The target is a bacterial cystatin domain-containing protein: MSTKEATKPHVVGGWSAYHKLTPEDQKVFNEAMKGFVGVKYTPQSVSTQVVAGMNYRFKCIASMPPSEVEWEAIVEIFRPLNGAPYITGIIRL

The starting binder is a 121-residue nanobody: EVQLVESGGGLVQPGRSLTLSCAASGFTVGYSVMTWYRQAPGKQRELVAFIIVRYINYADSVKGRFTISRDNAKNSIYLQMNSLRPEDTALYYCAAKELETRPGDEAYTYWGQGTQVTVSS

Backbone model:
Amino acid sequence: MSTKEATKPHVVGGWSAYHKLTPEDQKVFNEAMKGFVGVKYTPQSVSTQVVAGMNYRFKCIASMPPSEVEWEAIVEIFRPLNGAPYITGIIRL
Amino acid sequence: EVQLVESGGGLVQPGRSLTLSCAASGFTVGYSVMTWYRQAPGKQRELVAFIIVRYINYADSVKGRFTISRDNAKNSIYLQMNSLRPEDTALYYCAAKELETRPGDEAYTYWGQGTQVTVSS
């Protein structure tokens, strides 16, 4: 029997801890970033949030070859239940 | 000093076509969420189409008739409107939101002034 506390909506689809990309995570990133030019983002880890679909936050090393300069960024991507994933934001750290 | 300047509106007969343009300055369209909205008198603003990198989405009411596109070299987006109907009459706005932000910064939406499209016989 659930309590009222157990049925209270508060955080729907909390964010996971950052973890190593699965092959599926890598496919989502690759599809969403396809055609993006300029900065190269190399994902290092990912956090996910279940919604009607999936929200992703990829911690990336960003670079602009041939420059040696690197910086960190979080690339945010949404994958709808039915449709291709796409970029929703980039946070430069 | 971000600017979005819409153009290409006008008075046209039903069934005809128009191409709207939105030229951006102070802002890179290829690194932004670019959206066309429209608002008819006495009605709420409604989304027409948006483009994010290569992802494109349309409102159901315009799907198959309107096409959004982007020209990164001209830093502009376009709305090709075919098979225009009287109910497409509205002030059409271009809007932009940059994808990249820094922690603690708010993501702003920038708006153009709009270009009037009137479809009547």
């Amino acid at each position: 029997m659930s309590t009222k506390e157990a049925t209270k909506p508060h955080v729907v689809g909390g964010w996971s801890a950052y973890h190593k990309l699965t092959p599926e995570d890598q496919k989502v990133f690759n599809e969403a970033m396809k055609g993006f030019v300029g900065v190269k983002y190399t994902p290092q880890s990912v956090s996910t949030q279940v919604v009607a679909g999936m929200n992703y936050r990829f911690k990336c090393i960003a670079s602009m070859p041939p420059s040696e300069v690197e910086w960190e960024a979080i690339v945010e991507i949404f994958r709808p239940l039915n449709g291709a994933p796409y970029i929703t934001g980039i946070i430069r750290l | 000093e971000v600017q979005l300047v819409e153009s290409g509106g006008g008075l046209v007969q039903p069934g005809r076509s128009l191409t709207l343009s939105c030229a951006a300055s102070g802002f890179t369209v290829g690194y932004s969420v670019m959206t066309w909205y429209r608002q008819a008198p006495g009605k709420q603003r409604e989304l027409v189409a948006f483009i994010i990198v290569r992802y494109i989405n349309y409102a159901d009411s315009v799907k198959g008739r309107f096409t959004i596109s982007r020209d990164n070299a001209k830093n502009s987006i376009y709305l090709q409107m075919n098979s225009l109907r009287p109910e497409d009459t509205a002030l059409y706005y271009c809007a932009a939101k940059e994808l990249e932000t820094r922690p603690g910064d708010e993501a702003y939406t920038y708006w153009g002034q709009g270009t009037q499209v009137t479809v009547s016989s």

The site centres on a target strand running from Y86 to R92, next to a target loop spanning K34 to G38. The nanobody's CDR3 loop pairs with the strand through backbone hydrogen bonds, CDR1 meets the target loop, and CDR2 reaches both. Numbering is sequential along each chain rather than following an antibody scheme.

None of these binders has been made or tested: structures and outcomes alike are computed. Each step mutates the template, meaning the best binder so far.

## Step 1: Positions 55, 101 and 102

The mutations are Y to R at position 55, T to S at 101 and R to A at 102. Binder Y55 rests against target Y86, T101 makes backbone hydrogen bonds with target I90 and R92, and R102 sits near the similarly charged target R92. Does this variant hold on any differently?

Prediction: Yes, its grip weakens.

No reliable binding pose emerges. Any benefit from removing the charge repulsion seems outweighed, perhaps by losing the aromatic contact at 55. The template stays.

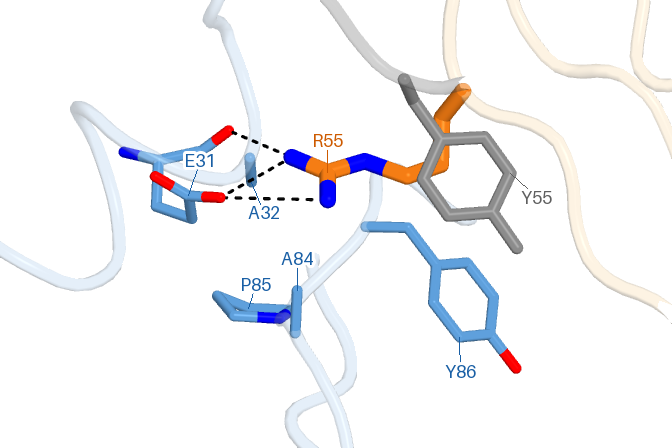
Y to R at position 55 near target A84, P85 and Y86, with the old side chain gray, the new one orange and target residues blue. These views use one predicted model apiece and draw its polar contacts as dashes; the text counts only contacts that most of the models share.

## Step 2: Positions 100 and 102

Next come E to R at position 100 and R to H at 102. Binder E100 lies against target I90 and R92, and R102 is near that same arginine. Is the pair favourable or unfavourable for binding?

Prediction: Strongly unfavourable.

The variant cannot be placed with confidence and is dropped. Turning a negative side chain positive beside target R92 plausibly adds repulsion.

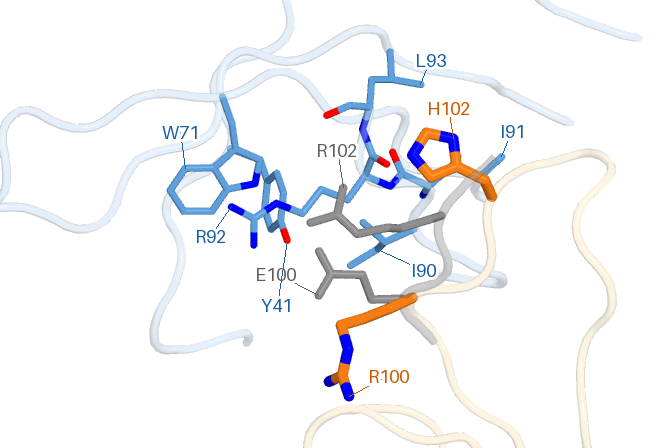
E to R at position 100 and R to H at 102, laid onto the template's pose beside target I90 and R92.

## Step 3: Positions 53, 55 and 101

This step makes V to T at position 53, Y to R at 55 and T to I at 101. Binder V53 touches target G35 and F36, Y55 meets target Y86, and T101 pairs with the strand. What is the effect on binding, in brief?

Prediction: Very negative.

The pose is uncertain, and the template stands. Polar replacements at 53 and 55 may be poor partners for the target's aromatic rings.

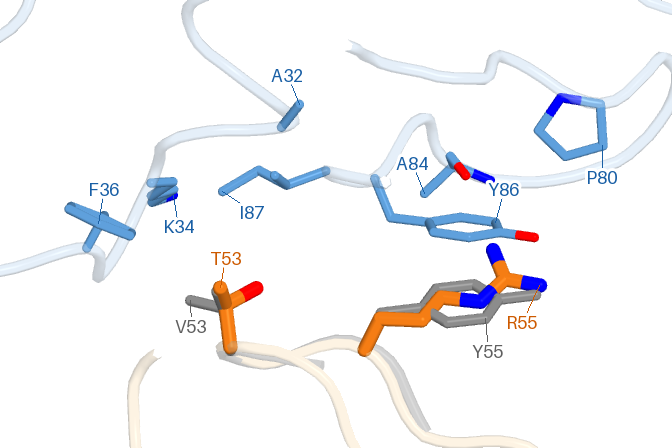
Y to R at position 55 and V to T at 53, overlaid on the template's pose near target F36 and Y86.

## Step 4: Positions 31 and 99

Here we have Y to F at position 31 and L to D at 99. Binder Y31 contacts target F36 and hydrogen-bonds to the backbone of target V37. Binder L99 leans on target I87 and pairs backbones with target I90. Do the mutations damage binding?

Prediction: They do, severely.

The variant has no dependable pose and is discarded. Phenylalanine lacks tyrosine's hydrogen-bonding hydroxyl, and aspartate brings charge to a greasy spot; either could be costly.

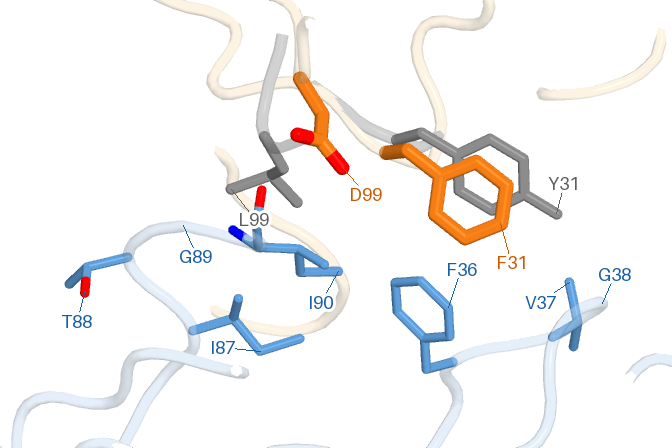
L to D at position 99 and Y to F at 31, laid onto the template's pose by target F36, V37 and I87.

## Step 5: Positions 52, 101 and 103

The mutations are I to W at position 52, T to V at 101 and P to W at 103. Binder I52 sits against target Y86 and I87, T101 bonds to the strand backbone, and P103 touches target I91. Is the effect on affinity enhancing, neutral or detrimental?

Prediction: Highly detrimental.

With no trustworthy pose, we can only suspect that the tryptophans are too bulky to fit along the strand. The template is unchanged.

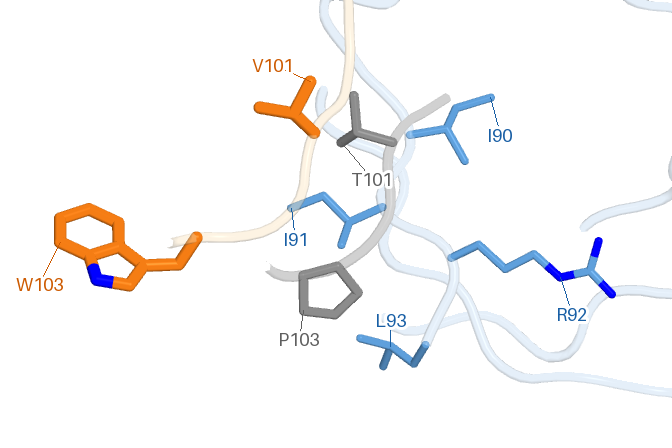
P to W at position 103 and T to V at 101, overlaid on the template's pose along target I90 to L93.

## Step 6: Positions 55 and 103

Now take Y to H at position 55 and P to R at 103. The old residues contact target Y86 and I91, respectively. Does the binder's hold change?

Prediction: Yes, it holds on better.

Binder H55 keeps the contact with target Y86, while R103 pairs backbones with target R92 and rests on target L93. The pose shifts, and binder L4, A107 and Y108 engage S2, T7 and K4 in the target's N-terminal tail. Proline cannot donate a backbone hydrogen bond, so replacing it may extend the strand pairing, although neither mutation is tested alone. Both enter the template.

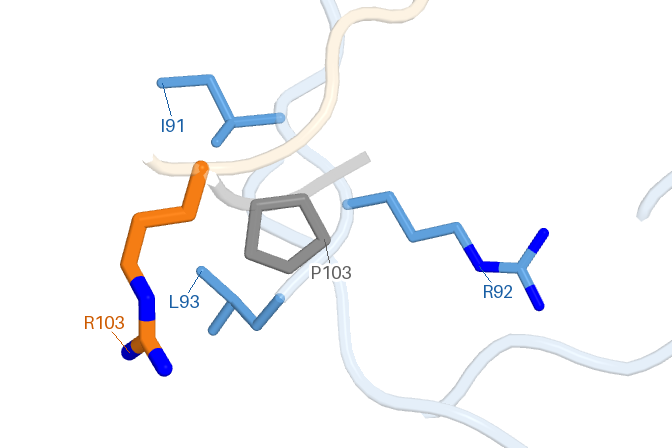
P to R at position 103 beside target I91, R92 and L93, with the old binder laid onto the new pose.

## Step 7: Positions 31, 99 and 108

This variant carries Y to F at position 31, L to F at 99 and Y to F at 108. Binder Y31 now touches target V37, L99 meets target I87 and I90, and Y108 lies against target K4 and A6. Is this favourable or unfavourable?

Prediction: Unfavourable, by a wide margin.

No convincing pose is found, and the template stays. A ring may fit poorly at 99, and the missing hydroxyls could also matter.

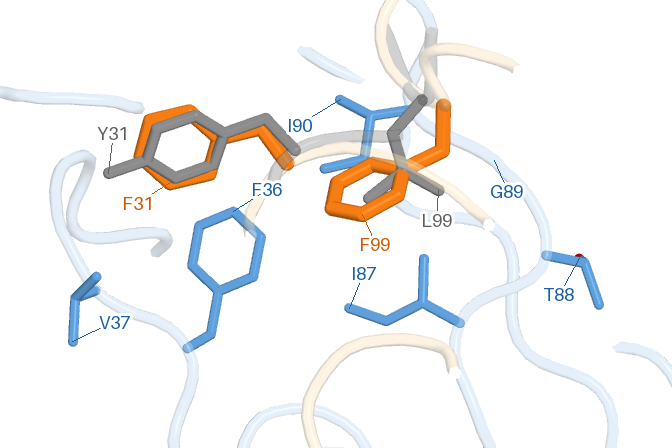
L to F at position 99 and Y to F at 31, near target F36, V37, I87 and I90.

## Step 8: Positions 100 and 110

The mutations are E to S at position 100 and Y to S at 110. Binder E100 contacts target I90 and R92, and Y110 contacts target K4. What is the effect?

Prediction: Negative.

Binder S100 reaches only target I90, S110 has no lasting contact, and the tail contacts from step 6 disappear. Serine may simply be too short to cover these surfaces. Neither mutation is kept.

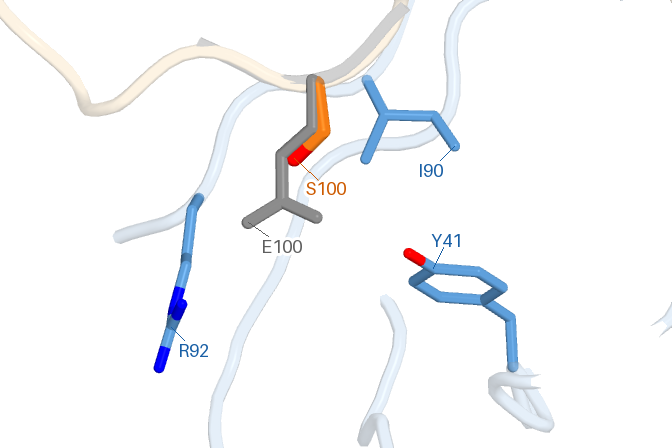
E to S at position 100, with target Y41, I90 and R92.

## Step 9: Positions 31 and 97

Next are Y to W at position 31 and K to D at 97. Binder Y31 rests on target V37, while K97 only grazes target T7. Does this harm binding?

Prediction: It does; binding suffers.

The pose is too uncertain to show why. Tryptophan may crowd the target loop, or the charge reversal may unsettle CDR3. The template remains.

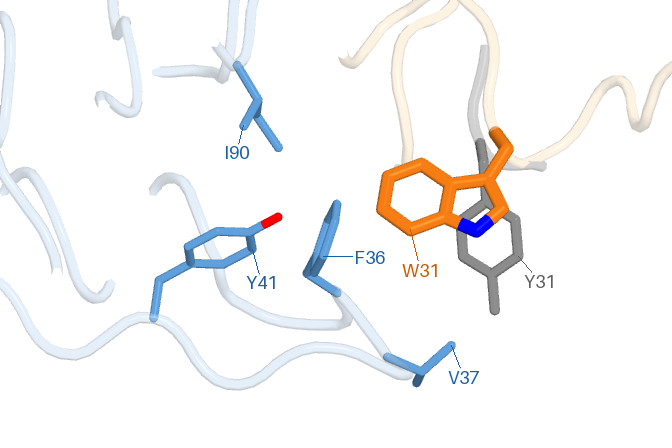
Y to W at position 31, with target F36, V37, Y41 and I90.

## Step 10: Positions 52, 100 and 108

This step combines I to W at position 52, E to W at 100 and Y to E at 108. Binder I52 touches target Y86 and I87, E100 touches target I90 and R92, and Y108 touches target K4 and A6. Is the combination enhancing, neutral or detrimental?

Prediction: Sharply detrimental.

The variant lacks a credible pose and is set aside. Tryptophan at 52 also featured in step 5, which suggests limited room there without proving it.

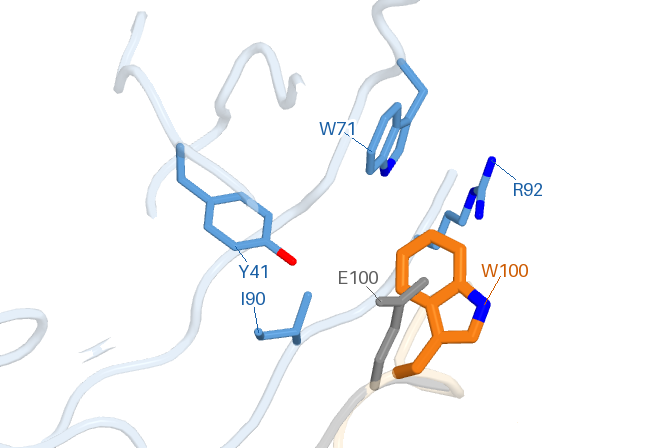
E to W at position 100, laid onto the template's pose among target Y41, W71, I90 and R92.

## Step 11: Positions 100 and 109

Consider E to M at position 100 and T to N at 109. Binder E100 lies across target I90 and R92, and T109 pairs backbones with target E5. Does this variant grip any differently?

Prediction: Not really; it is about the same.

Binder M100 retains target I90, N109 makes no steady contact, and the tail contacts from step 6 are lost. Compared with step 8, this hints that a long, flexible side chain at 100 matters more than the tail does. The template stays.

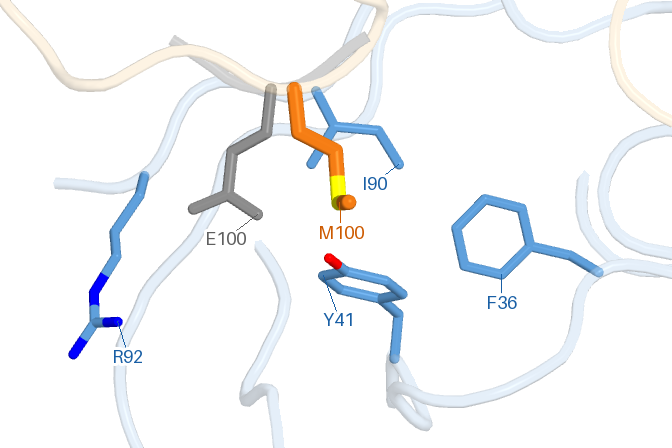
E to M at position 100, with target F36, Y41, I90 and R92.

## Step 12: Positions 101, 107 and 110

The mutations are T to S at position 101, A to V at 107 and Y to I at 110. Binder T101 bonds through its backbone to target I90 and R92, as A107 does to target T7, while Y110 rests on target K4. Are they favourable or unfavourable?

Prediction: Neither; they look neutral.

The backbone bonds survive, probably because they need no particular side chain. Binder I110 just brushes the tail, and Q3 picks up target S2. Nothing is carried forward.

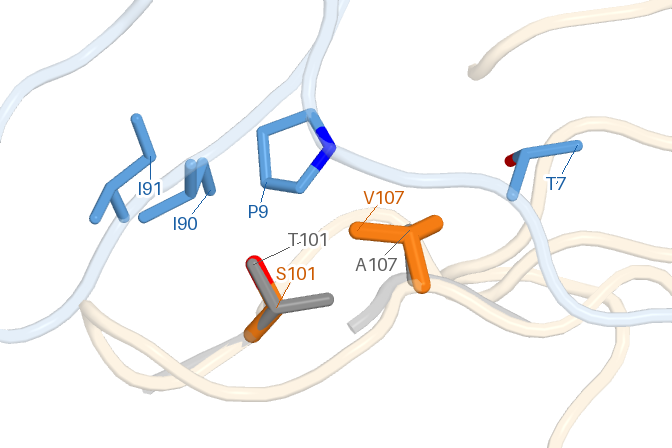
T to S at position 101 and A to V at 107, with target T7, P9, I90 and I91.

## Step 13: Positions 99 and 102

Now come L to Y at position 99 and R to W at 102. Binder L99 engages target I87 and I90, and R102 lies against target R92 despite their like charges. Briefly, what is the effect?

Prediction: Strongly negative.

No pose is well supported, and the variant is dropped. As in step 7, an aromatic ring at 99 is a suspect, though the tryptophan could contribute.

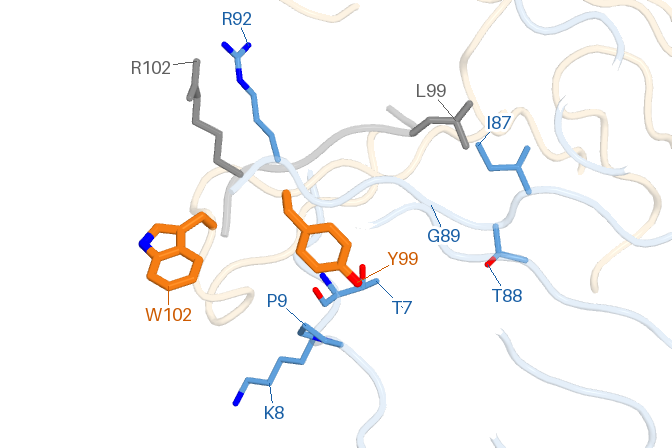
R to W at position 102 and L to Y at 99, overlaid on the template's pose near target I87 and R92.

## Step 14: Positions 33, 52 and 101

This step makes V to I at position 33, I to V at 52 and T to I at 101. Binder V33 has no consistent target contact, I52 meets target Y86 and I87, and T101 pairs with target I90 and R92. Do these mutations damage binding?

Prediction: They don't; binding improves greatly.

Binder I33 now reaches target T88, V52 keeps target Y86, and I101 preserves the backbone bonds. Adding a carbon at 33 and trimming one at 52 may refine the fit, while isoleucine suits a strand. The credit cannot be divided, and all three join the template.

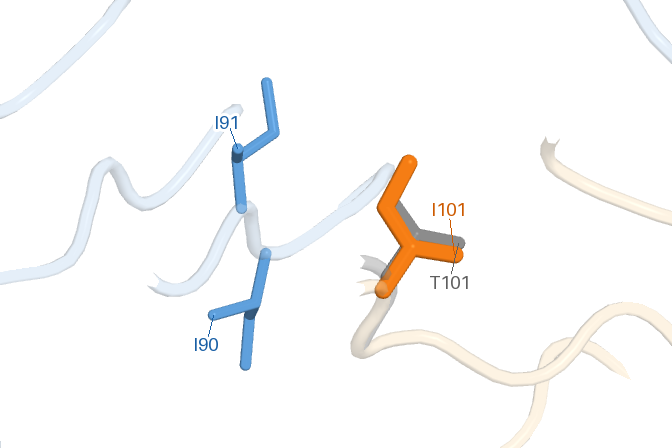
T to I at position 101, beside target I90 and I91.

## Step 15: Positions 99 and 107

The mutations are L to Y at position 99 and A to W at 107. Binder L99 touches target I87 and bonds to the backbone of target I90; A107 pairs backbones with target T7. Is the effect enhancing, neutral or detrimental?

Prediction: Severely detrimental.

Both positions keep their backbone bonds. Binder Y99 now presses on target F36 and I90, and W107 on target G89 and I91, but binder Y31 loses target F36 and V37. The new tyrosine may displace it from the loop, so added contacts need not mean a better interface. The template stands.

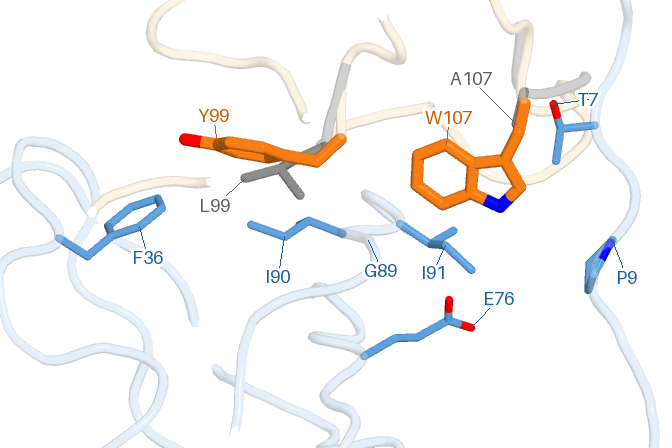
A to W at position 107 and L to Y at 99, with target T7, F36, G89, I90 and I91.

## Step 16: Positions 30 and 107

Next are G to Q at position 30 and A to P at 107. Binder G30 makes no regular target contact, and A107 has its backbone bond with target T7. Does the binder hold on differently?

Prediction: Yes, more tightly.

Binder Q30 only skims target V37, and P107 gives up the bond to the tail, so the contacts do not explain the gain. Losing a glycine and adding a proline might stiffen the loops. Both mutations enter the template.

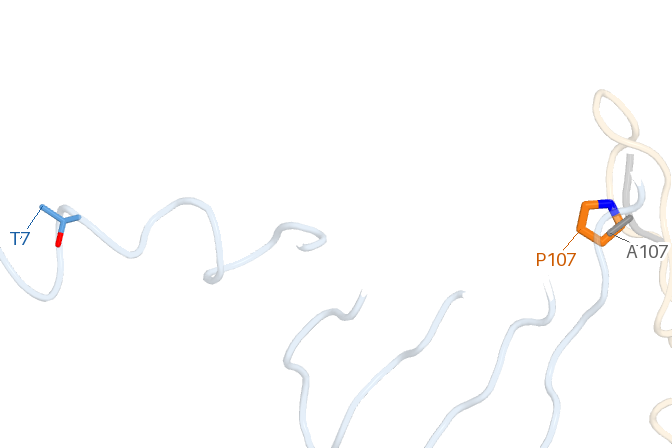
A to P at position 107, near target T7.

## Step 17: Positions 53, 54 and 100

This variant has V to I at position 53, R to F at 54 and E to D at 100. Binder V53 contacts target G35 and F36, R54 contacts target G35 and the similarly charged K34, and E100 contacts target I90 and R92. Is it favourable or unfavourable?

Prediction: Very unfavourable.

Binder D100 forms a salt bridge with target R92, and other contacts appear elsewhere. However, I53 retains only target F36, F54 only target G35, and binder Y31 loses its hydrogen bond to target V37. A poorer fit at the loop seems to outweigh the gains, and the variant is discarded.

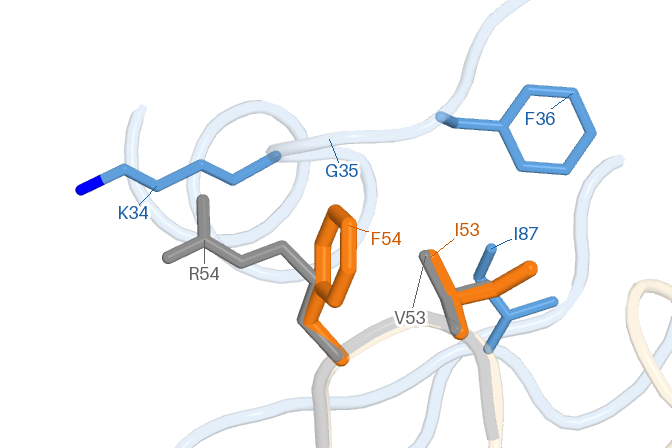
V to I at position 53 and R to F at 54 by target K34, G35 and F36, with the old binder laid onto the new pose.

## Step 18: Positions 33 and 55

The mutations are I to L at position 33 and H to L at 55. Binder I33 sits against target T88, and H55 against target Y86. What is the effect, in short?

Prediction: Heavily negative.

Binder L55 still meets target Y86, but L33 leaves target T88 and scarcely reaches I87. Binder K97 gains a hydrogen bond to the backbone of target T88. Isoleucine's branching at 33 or a ring at 55 may be what is missed. The template stays.

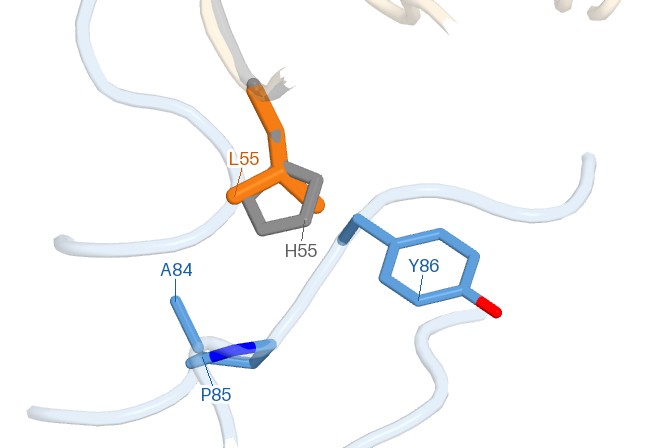
H to L at position 55 by target A84, P85 and Y86, with the old binder laid onto the new pose.

## What this target wants

The best design comes from step 16, carries the mutations of steps 6, 14 and 16, and is predicted to bind far better than the start: EVQLVESGGGLVQPGRSLTLSCAASGFTVQYSIMTWYRQAPGKQRELVAFIVVRHINYADSVKGRFTISRDNAKNSIYLQMNSLRPEDTALYYCAAKELEIRRGDEPYTYWGQGTQVTVSS

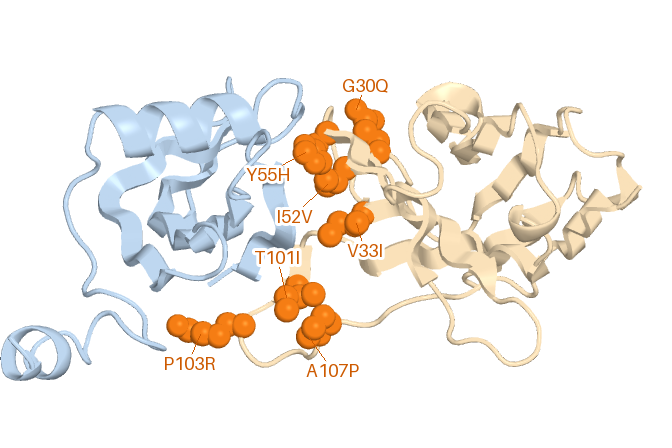
The final complex, with the target pale blue, the binder pale orange and side chains that differ from the start as orange spheres.

Because the mutations came in groups, single-position lessons are inferences. The predictions favour a CDR3 whose backbone, at positions 99, 101 and 103, pairs with target I90 and R92. That goes with leucine at 99, a long, flexible E or M at 100, and arginine in place of proline at 103. Position 101 accepts T, S or I.

Around target Y86 and T88, they favour a close, modestly sized fit: isoleucine at binder position 33, valine at 52, and rings at 50 and 55. At the target loop, they favour keeping binder Y31 with its hydrogen bond, supported by V53 and R54. Contacts with the target's tail look dispensable.

They argue against aromatic or acidic residues at binder position 99, tryptophan at 52, and arginine at 55 or 100. Apparent charge clashes also deserve caution, since every variant replacing binder R54 or R102 is predicted to bind worse. Above all, they disfavour new contacts that come at the cost of binder Y31's hold on the target loop.